Scientist: The target is a thiol reductase thioredoxin from Sodaliphilus pleomorphus, and the binder is a nanobody.

Target sequence: MKISHYLIAAFVALASLAASAQNTVEASPGKVIEVTQEQLSQLVGAVTAPGSWTPVNKRPAIVDFNASWCGPCRKLGVILEKAAKDYAGKIDFYSVDVDHNKSIARQLGINSIPFLLFCPVGQQPQGNMGLISRDELDNIINEYLLKTAP

Starting nanobody: QVQLVESGGGLVQAGGSLRLSCAASRRISDFNNVAWFRQAPGKEREFVAKINWKINFTTYGDSVKGRFTISRDNAEYLVYLQMDSLKPEDTAVYYCAATRGLFVGRSEEEYDYWGQGTQVTVSS

Numbering runs sequentially along each chain, without an antibody scheme. Where is the site?

Colleague: It centres on the target's strand from Gln126 to Met129 and the neighbouring helices. In the nanobody's CDR2, Asn52 hydrogen-bonds to Gln126, Lys54 rests against it, and Ile55 and Phe57 reach the helix carrying Ile140. In CDR3, Leu102 makes a backbone hydrogen bond with the target's Gly127, while Phe103 sits against Leu108, Phe115, Leu117 and Pro125. All structures and binding outcomes here are computed, and none has been measured.

Scientist: With that as the reference, what does N52R+I55L+F103L do?

Colleague: It is expected to hurt. The design has no reliable placement on the target. It alters the bond to Gln126 and two hydrophobic contacts at once, so no single swap can be blamed.

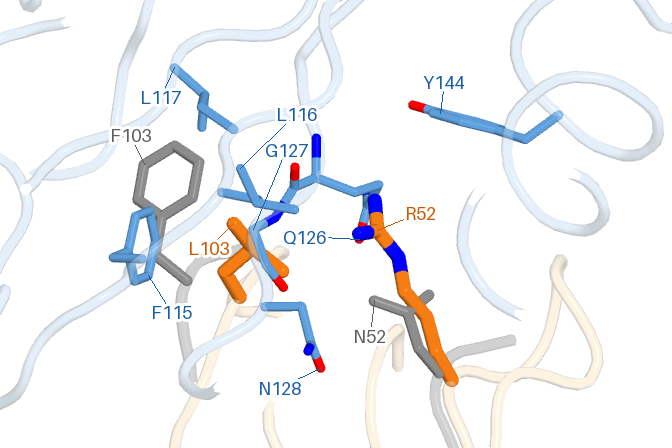
F103L and N52R are laid onto the earlier pose near the target's Phe115, Leu117 and Gln126, with old side chains gray, new ones orange and target residues blue. Dashes in these pictures mark polar contacts in a single prediction; the description keeps to bonds found in a majority of the models.

Scientist: And N52T+K54G, both in CDR2?

Colleague: The modelled interface deteriorates, leaving the binding position uncertain. Both original residues meet the target's Gln126. Threonine branches close to the backbone and glycine has no side chain, so that glutamine may lose support.

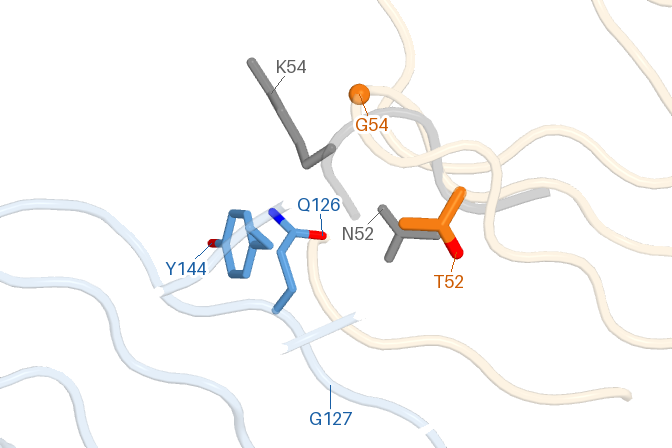
K54G and N52T are overlaid on the earlier pose by the target's Gln126 and Tyr144.

Scientist: What about N33S+K54T+L102Y?

Colleague: This is expected to hurt, and no convincing pose emerges. Asn33 in CDR1 has no lasting target contact to lose. Threonine may fall short of Gln126, while tyrosine could crowd the backbone pairing with Gly127.

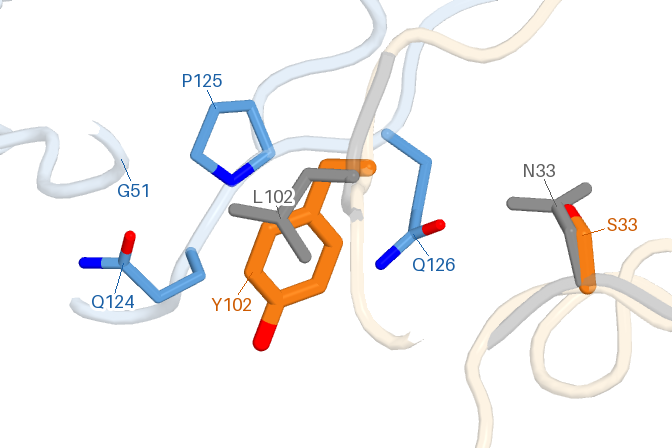
L102Y and N33S are overlaid on the earlier pose by the target's Gln124 and Pro125.

Scientist: How does N33K+K54L fare?

Colleague: The modelled interface deteriorates, with no dependable pose. Leucine offers the target's Gln126 a branched hydrocarbon in place of lysine's flexible, charged chain. That may fit poorly, though the new lysine in CDR1 could also matter.

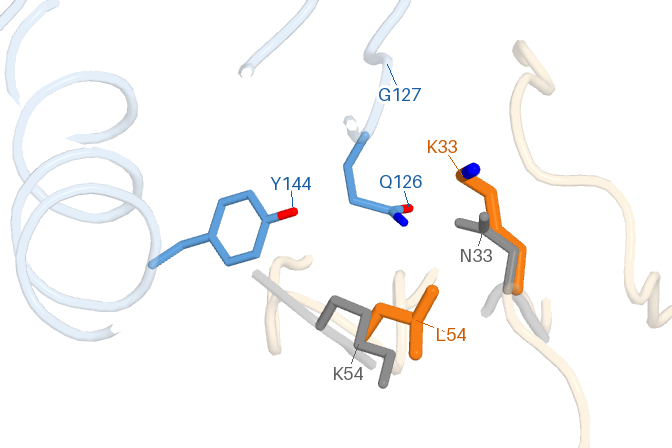
N33K and K54L are shown with the target's Gln126 and Tyr144.

Scientist: Take N52A+L102E.

Colleague: That pair is expected to hurt, and its placement is unresolved. Alanine cannot make Asn52's side-chain bond to Gln126, and glutamate puts a charge where leucine leans on the target's Gln124.

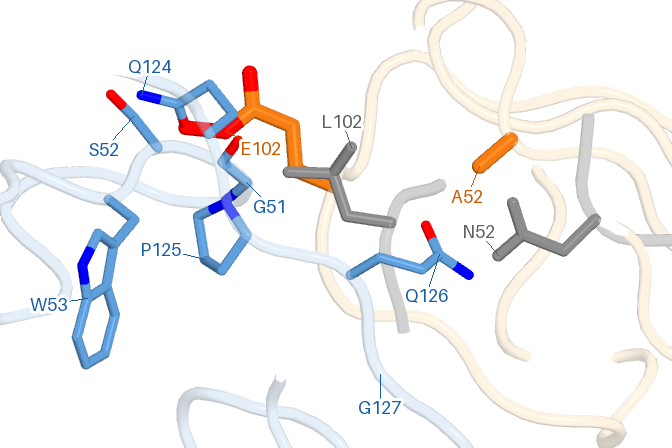
N52A and L102E are shown with the target's Gln124, Gln126 and Gly127.

Scientist: What happens with F57S+G101N+L102G?

Colleague: The modelled interface improves, and this becomes the reference. Ser57 gives up phenylalanine's contacts with the target's Ile132, Glu136 and Ile140, but hydrogen-bonds to Asn128. In CDR3, Asn101 grazes Gly51, and Gly102 loses the Gln124 contact while keeping the backbone bond to Gly127. Ile55 gains the target's Phe118, and Phe103 trades Phe115 for Gly51. Less bulk may let the loops settle better, though the swaps share the credit.

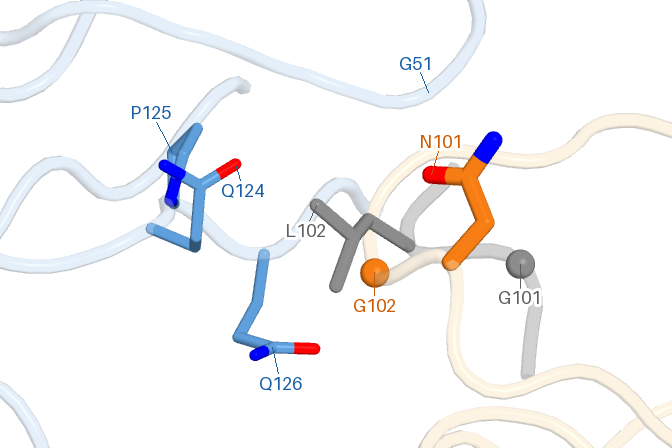
L102G and G101N are shown with the target's Gly51, Gln124 and Pro125.

Scientist: From there, T59G+G102D+F103P?

Colleague: The modelled interface deteriorates sharply, with no trustworthy pose. Thr59 in CDR2 only brushes the target's Met129, so I suspect CDR3 more. Aspartate adds charge beside the Gly127 pairing, and proline removes the aromatic ring while constraining the backbone.

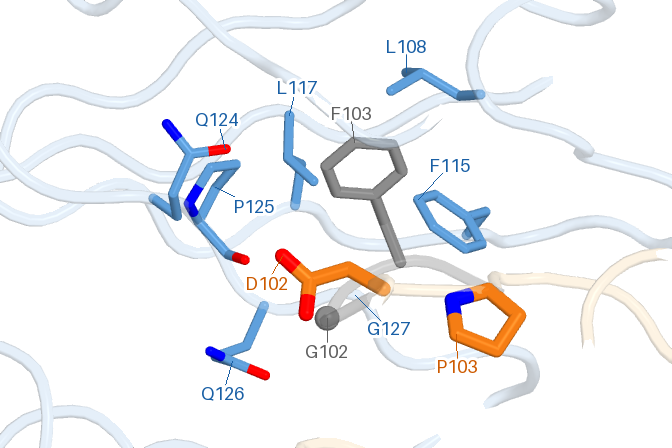
F103P and G102D are overlaid on the earlier pose by the target's Leu108, Leu117 and Gly127.

Scientist: What of N52L+G105I?

Colleague: It is expected to hurt badly, and the nanobody finds no clear position. Leucine's side chain cannot hydrogen-bond to Gln126. Gly105 in CDR3 skims the target's Gly109, Asn111 and Met129, where isoleucine may lack room.

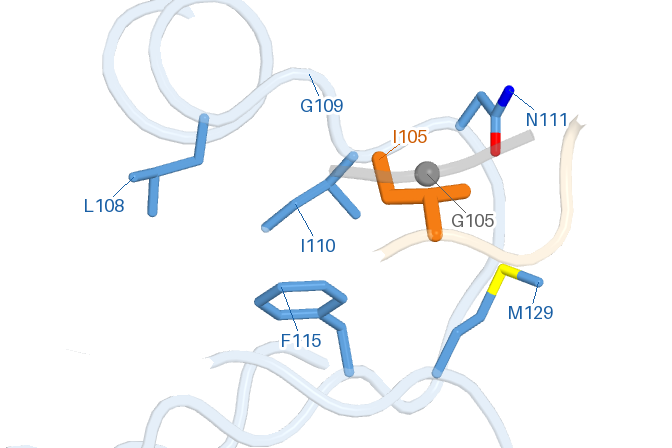
G105I is shown with the target's Gly109, Asn111 and Met129.

Scientist: And N32Q+T59V+F103V?

Colleague: The modelled interface deteriorates. Gln32 in CDR1 turns a faint contact with Gln126 into a hydrogen bond, and Val59 settles against Met129. Val103 keeps the target's Leu108, Leu117 and Pro125 and adds Phe115 and Gln126, but loses Gly51 and Ser52. Valine may fill that space less well than phenylalanine, and added contacts evidently don't guarantee a better prediction.

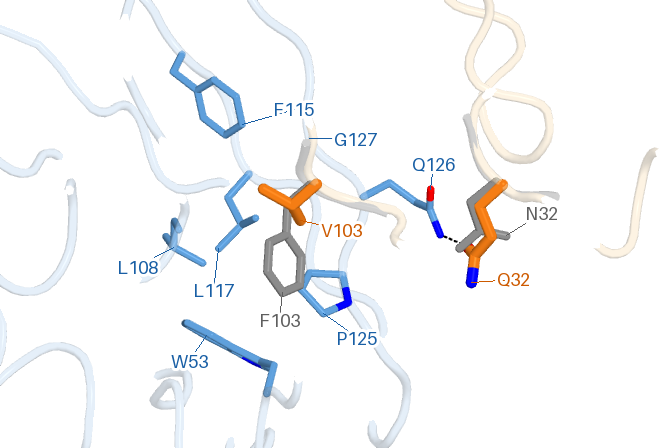
F103V and N32Q are shown with the target's Leu108, Leu117 and Gln126.

Scientist: How about N52Y+F103S?

Colleague: Those swaps are expected to hurt a great deal, and no credible pose remains. Tyrosine is much larger than the asparagine bonded to Gln126, while small, polar serine would leave the target's Leu108 and Leu117 poorly covered.

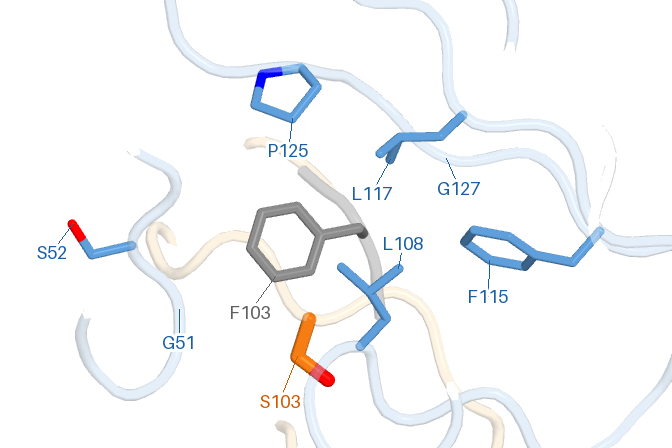
F103S is overlaid on the earlier pose by the target's Leu108, Leu117 and Pro125.

Scientist: What does G102A+F103K give?

Colleague: A steep deterioration of the modelled interface, without a settled pose. Lysine would bring a charge into the hydrophobic patch that Phe103 covers. Alanine adds only a methyl beside the Gly127 pairing, but its effect can't be separated.

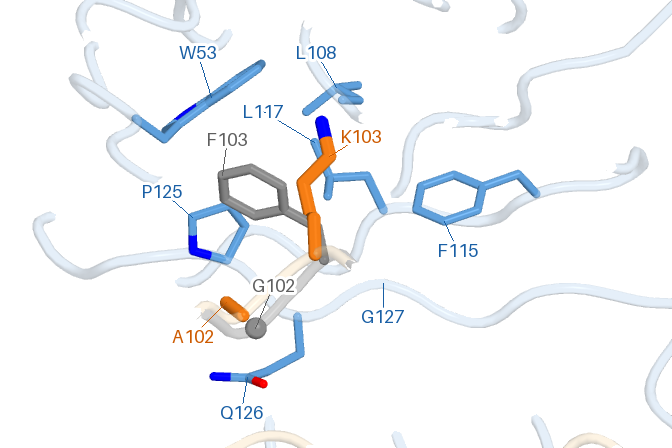
F103K and G102A are overlaid on the earlier pose by the target's Leu108, Leu117 and Gly127.

Scientist: Consider K54Y+S107D.

Colleague: It is expected to hurt severely, leaving the placement in doubt. Lys54 now lies against the target's Gln126 and Tyr144, where a rigid ring may not fit. Ser107 in CDR3 hydrogen-bonds to Asn111, and aspartate cannot donate a bond as a hydroxyl can.

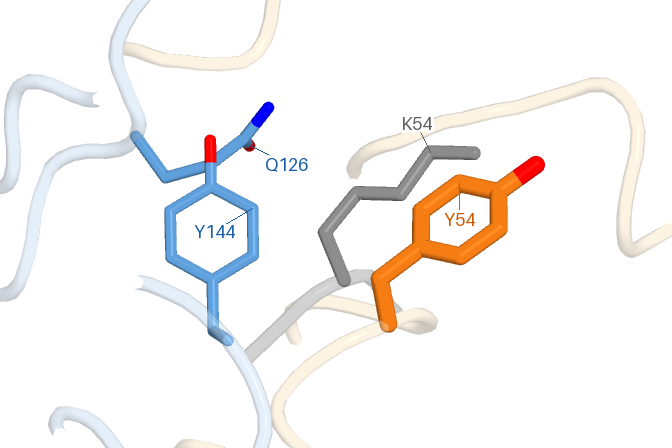
K54Y is overlaid on the earlier pose by the target's Gln126 and Tyr144.

Scientist: What comes of N52D+S57R+G105V?

Colleague: The modelled interface deteriorates, and the nanobody adopts a different pose. Arg57 forms a salt bridge with the target's Asp135 and leans on Glu136, replacing serine's bond to Asn128. Asp52 and Val105 make no lasting contact. The new charge pairing apparently doesn't repay what is lost.

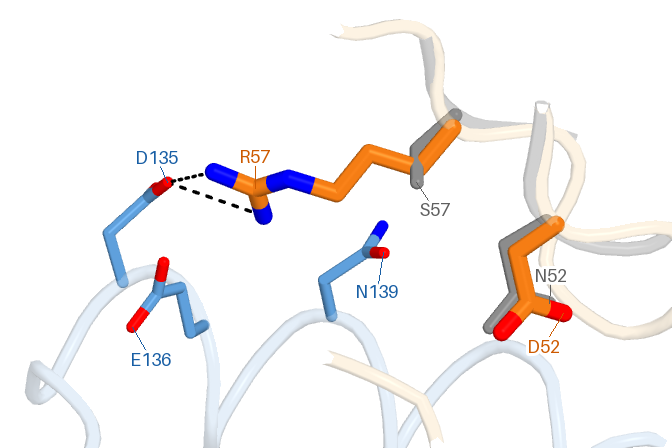
S57R and N52D are shown by the target's Asp135 and Glu136, with the old binder laid onto the new pose.

Scientist: And N32S+W53L?

Colleague: This is expected to help, so it becomes the reference. Ser32 hydrogen-bonds to the target's Gln126, which asparagine only grazed. Gln32 made such a bond in a losing design, so the bond alone guarantees nothing. Neither tryptophan nor leucine at CDR2 position 53 holds a target contact, so any contribution there is probably indirect.

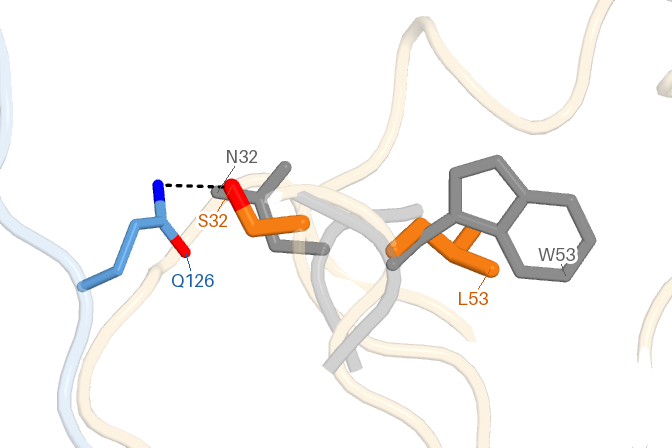
N32S and W53L are shown with the target's Gln126.

Scientist: What about K54R+N101D+G102L?

Colleague: The modelled interface deteriorates greatly, and the pose becomes unreliable. Arginine enlarges the charged group near Gln126 and Tyr144, and aspartate puts a charge against the target's Gly51. Leucine at 102 allowed the Gly127 bond in the starting design, so it may be a poor fit only alongside the other changes.

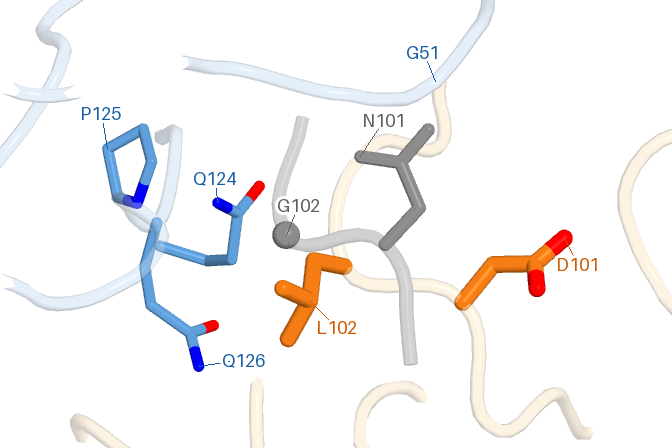
G102L and N101D are shown with the target's Gly51, Gln124 and Pro125.

Scientist: How does T58K+E110G do?

Colleague: The modelled interface improves, making this the reference. Position 58 in CDR2 has no lasting target contact before or after. Gly110 in CDR3 drops glutamate's faint contact with the target's Gly109, and Phe103 loses one with the target's Trp53. The contacts don't explain the gain.

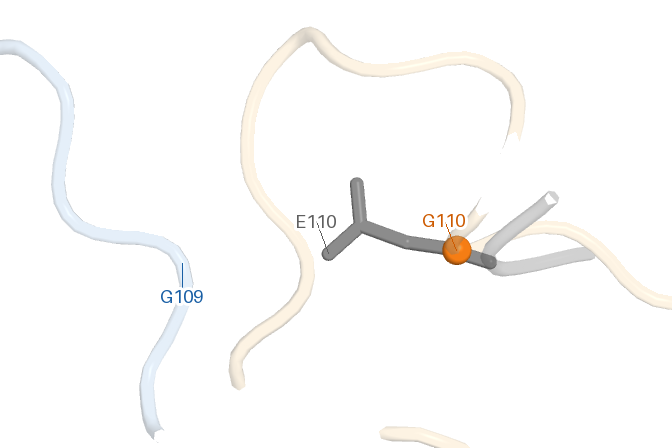
E110G is shown with the target's Gly109.

Scientist: And S32R+N101D+R106N?

Colleague: It is expected to hurt substantially, with no secure placement. Arginine is far bulkier than the serine bonded to Gln126, and aspartate again puts a charge by Gly51. In CDR3, asparagine lacks the long chain that Arg106 lays against the target's Met129.

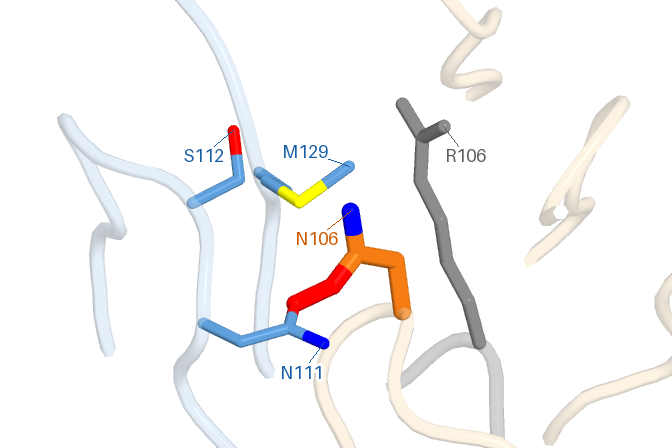
R106N is shown with the target's Asn111, Ser112 and Met129.

Scientist: What does S57G+F103L do?

Colleague: The modelled interface deteriorates. Gly57 merely brushes Asn128, losing the hydrogen bond. Leu103 keeps the target's Leu108 and Pro125 but no longer reaches Val47, Gly51 or Ser52. Ile55 picks up Asn128, and Asn101 bonds to the backbone of Gly51, apparently without making up the difference.

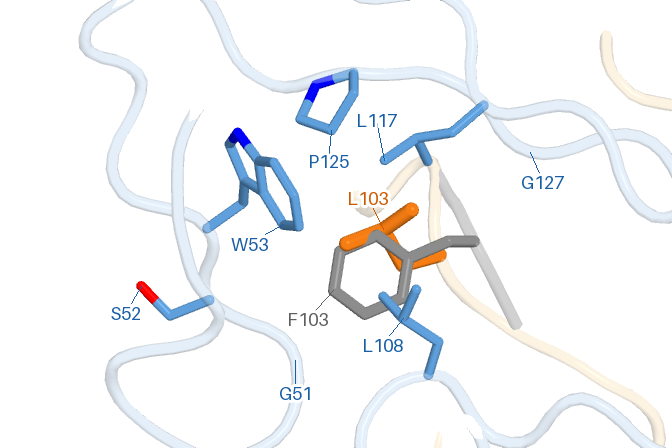
F103L is shown with the target's Gly51, Ser52, Leu108 and Pro125.

Scientist: Which design comes out best overall?

Colleague: The one carrying F57S+G101N+L102G, N32S+W53L and T58K+E110G. It is predicted to be far better than the start, though its modelled interface is only moderately certain.

Its sequence is: QVQLVESGGGLVQAGGSLRLSCAASRRISDFSNVAWFRQAPGKEREFVAKINLKINSKTYGDSVKGRFTISRDNAEYLVYLQMDSLKPEDTAVYYCAATRNGFVGRSEEGYDYWGQGTQVTVSS

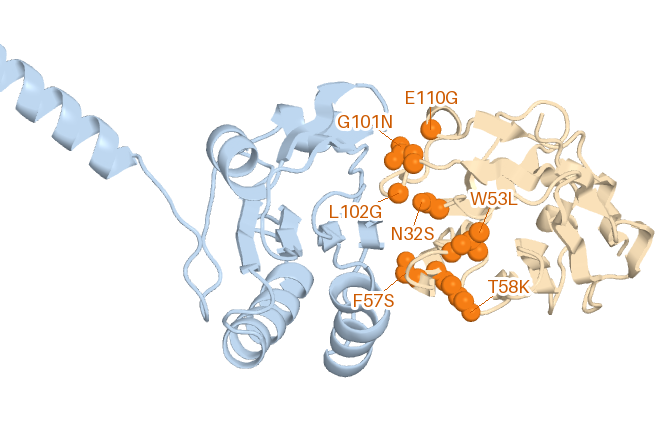
The whole final complex shows the target in pale blue, the binder in pale orange and side chains that differ from the start as orange spheres.

Scientist: So what does this target want from a binder?

Colleague: The predictions favor small polar side chains along the target's strand: Ser32 and Asn52 bonding to Gln126, and Ser57 to Asn128. Gly102 pairs with Gly127 through its backbone and needs no side chain to do so.

Around that, they favor a large aromatic at 103, spanning the target's Val47, Gly51, Ser52, Leu108 and Pro125, and hydrophobic Ile55 against Phe118, Ile140 and Tyr144. The long chains of Lys54 and Arg106 lie against Tyr144 and Met129 respectively, with neutral Asn101 beside Gly51.

They disfavor replacing Asn52, Lys54 or Phe103, putting negative charge at 101 or 102, and adding branched bulk at 105. Every swap came with others, however, so these preferences are inferred from combinations.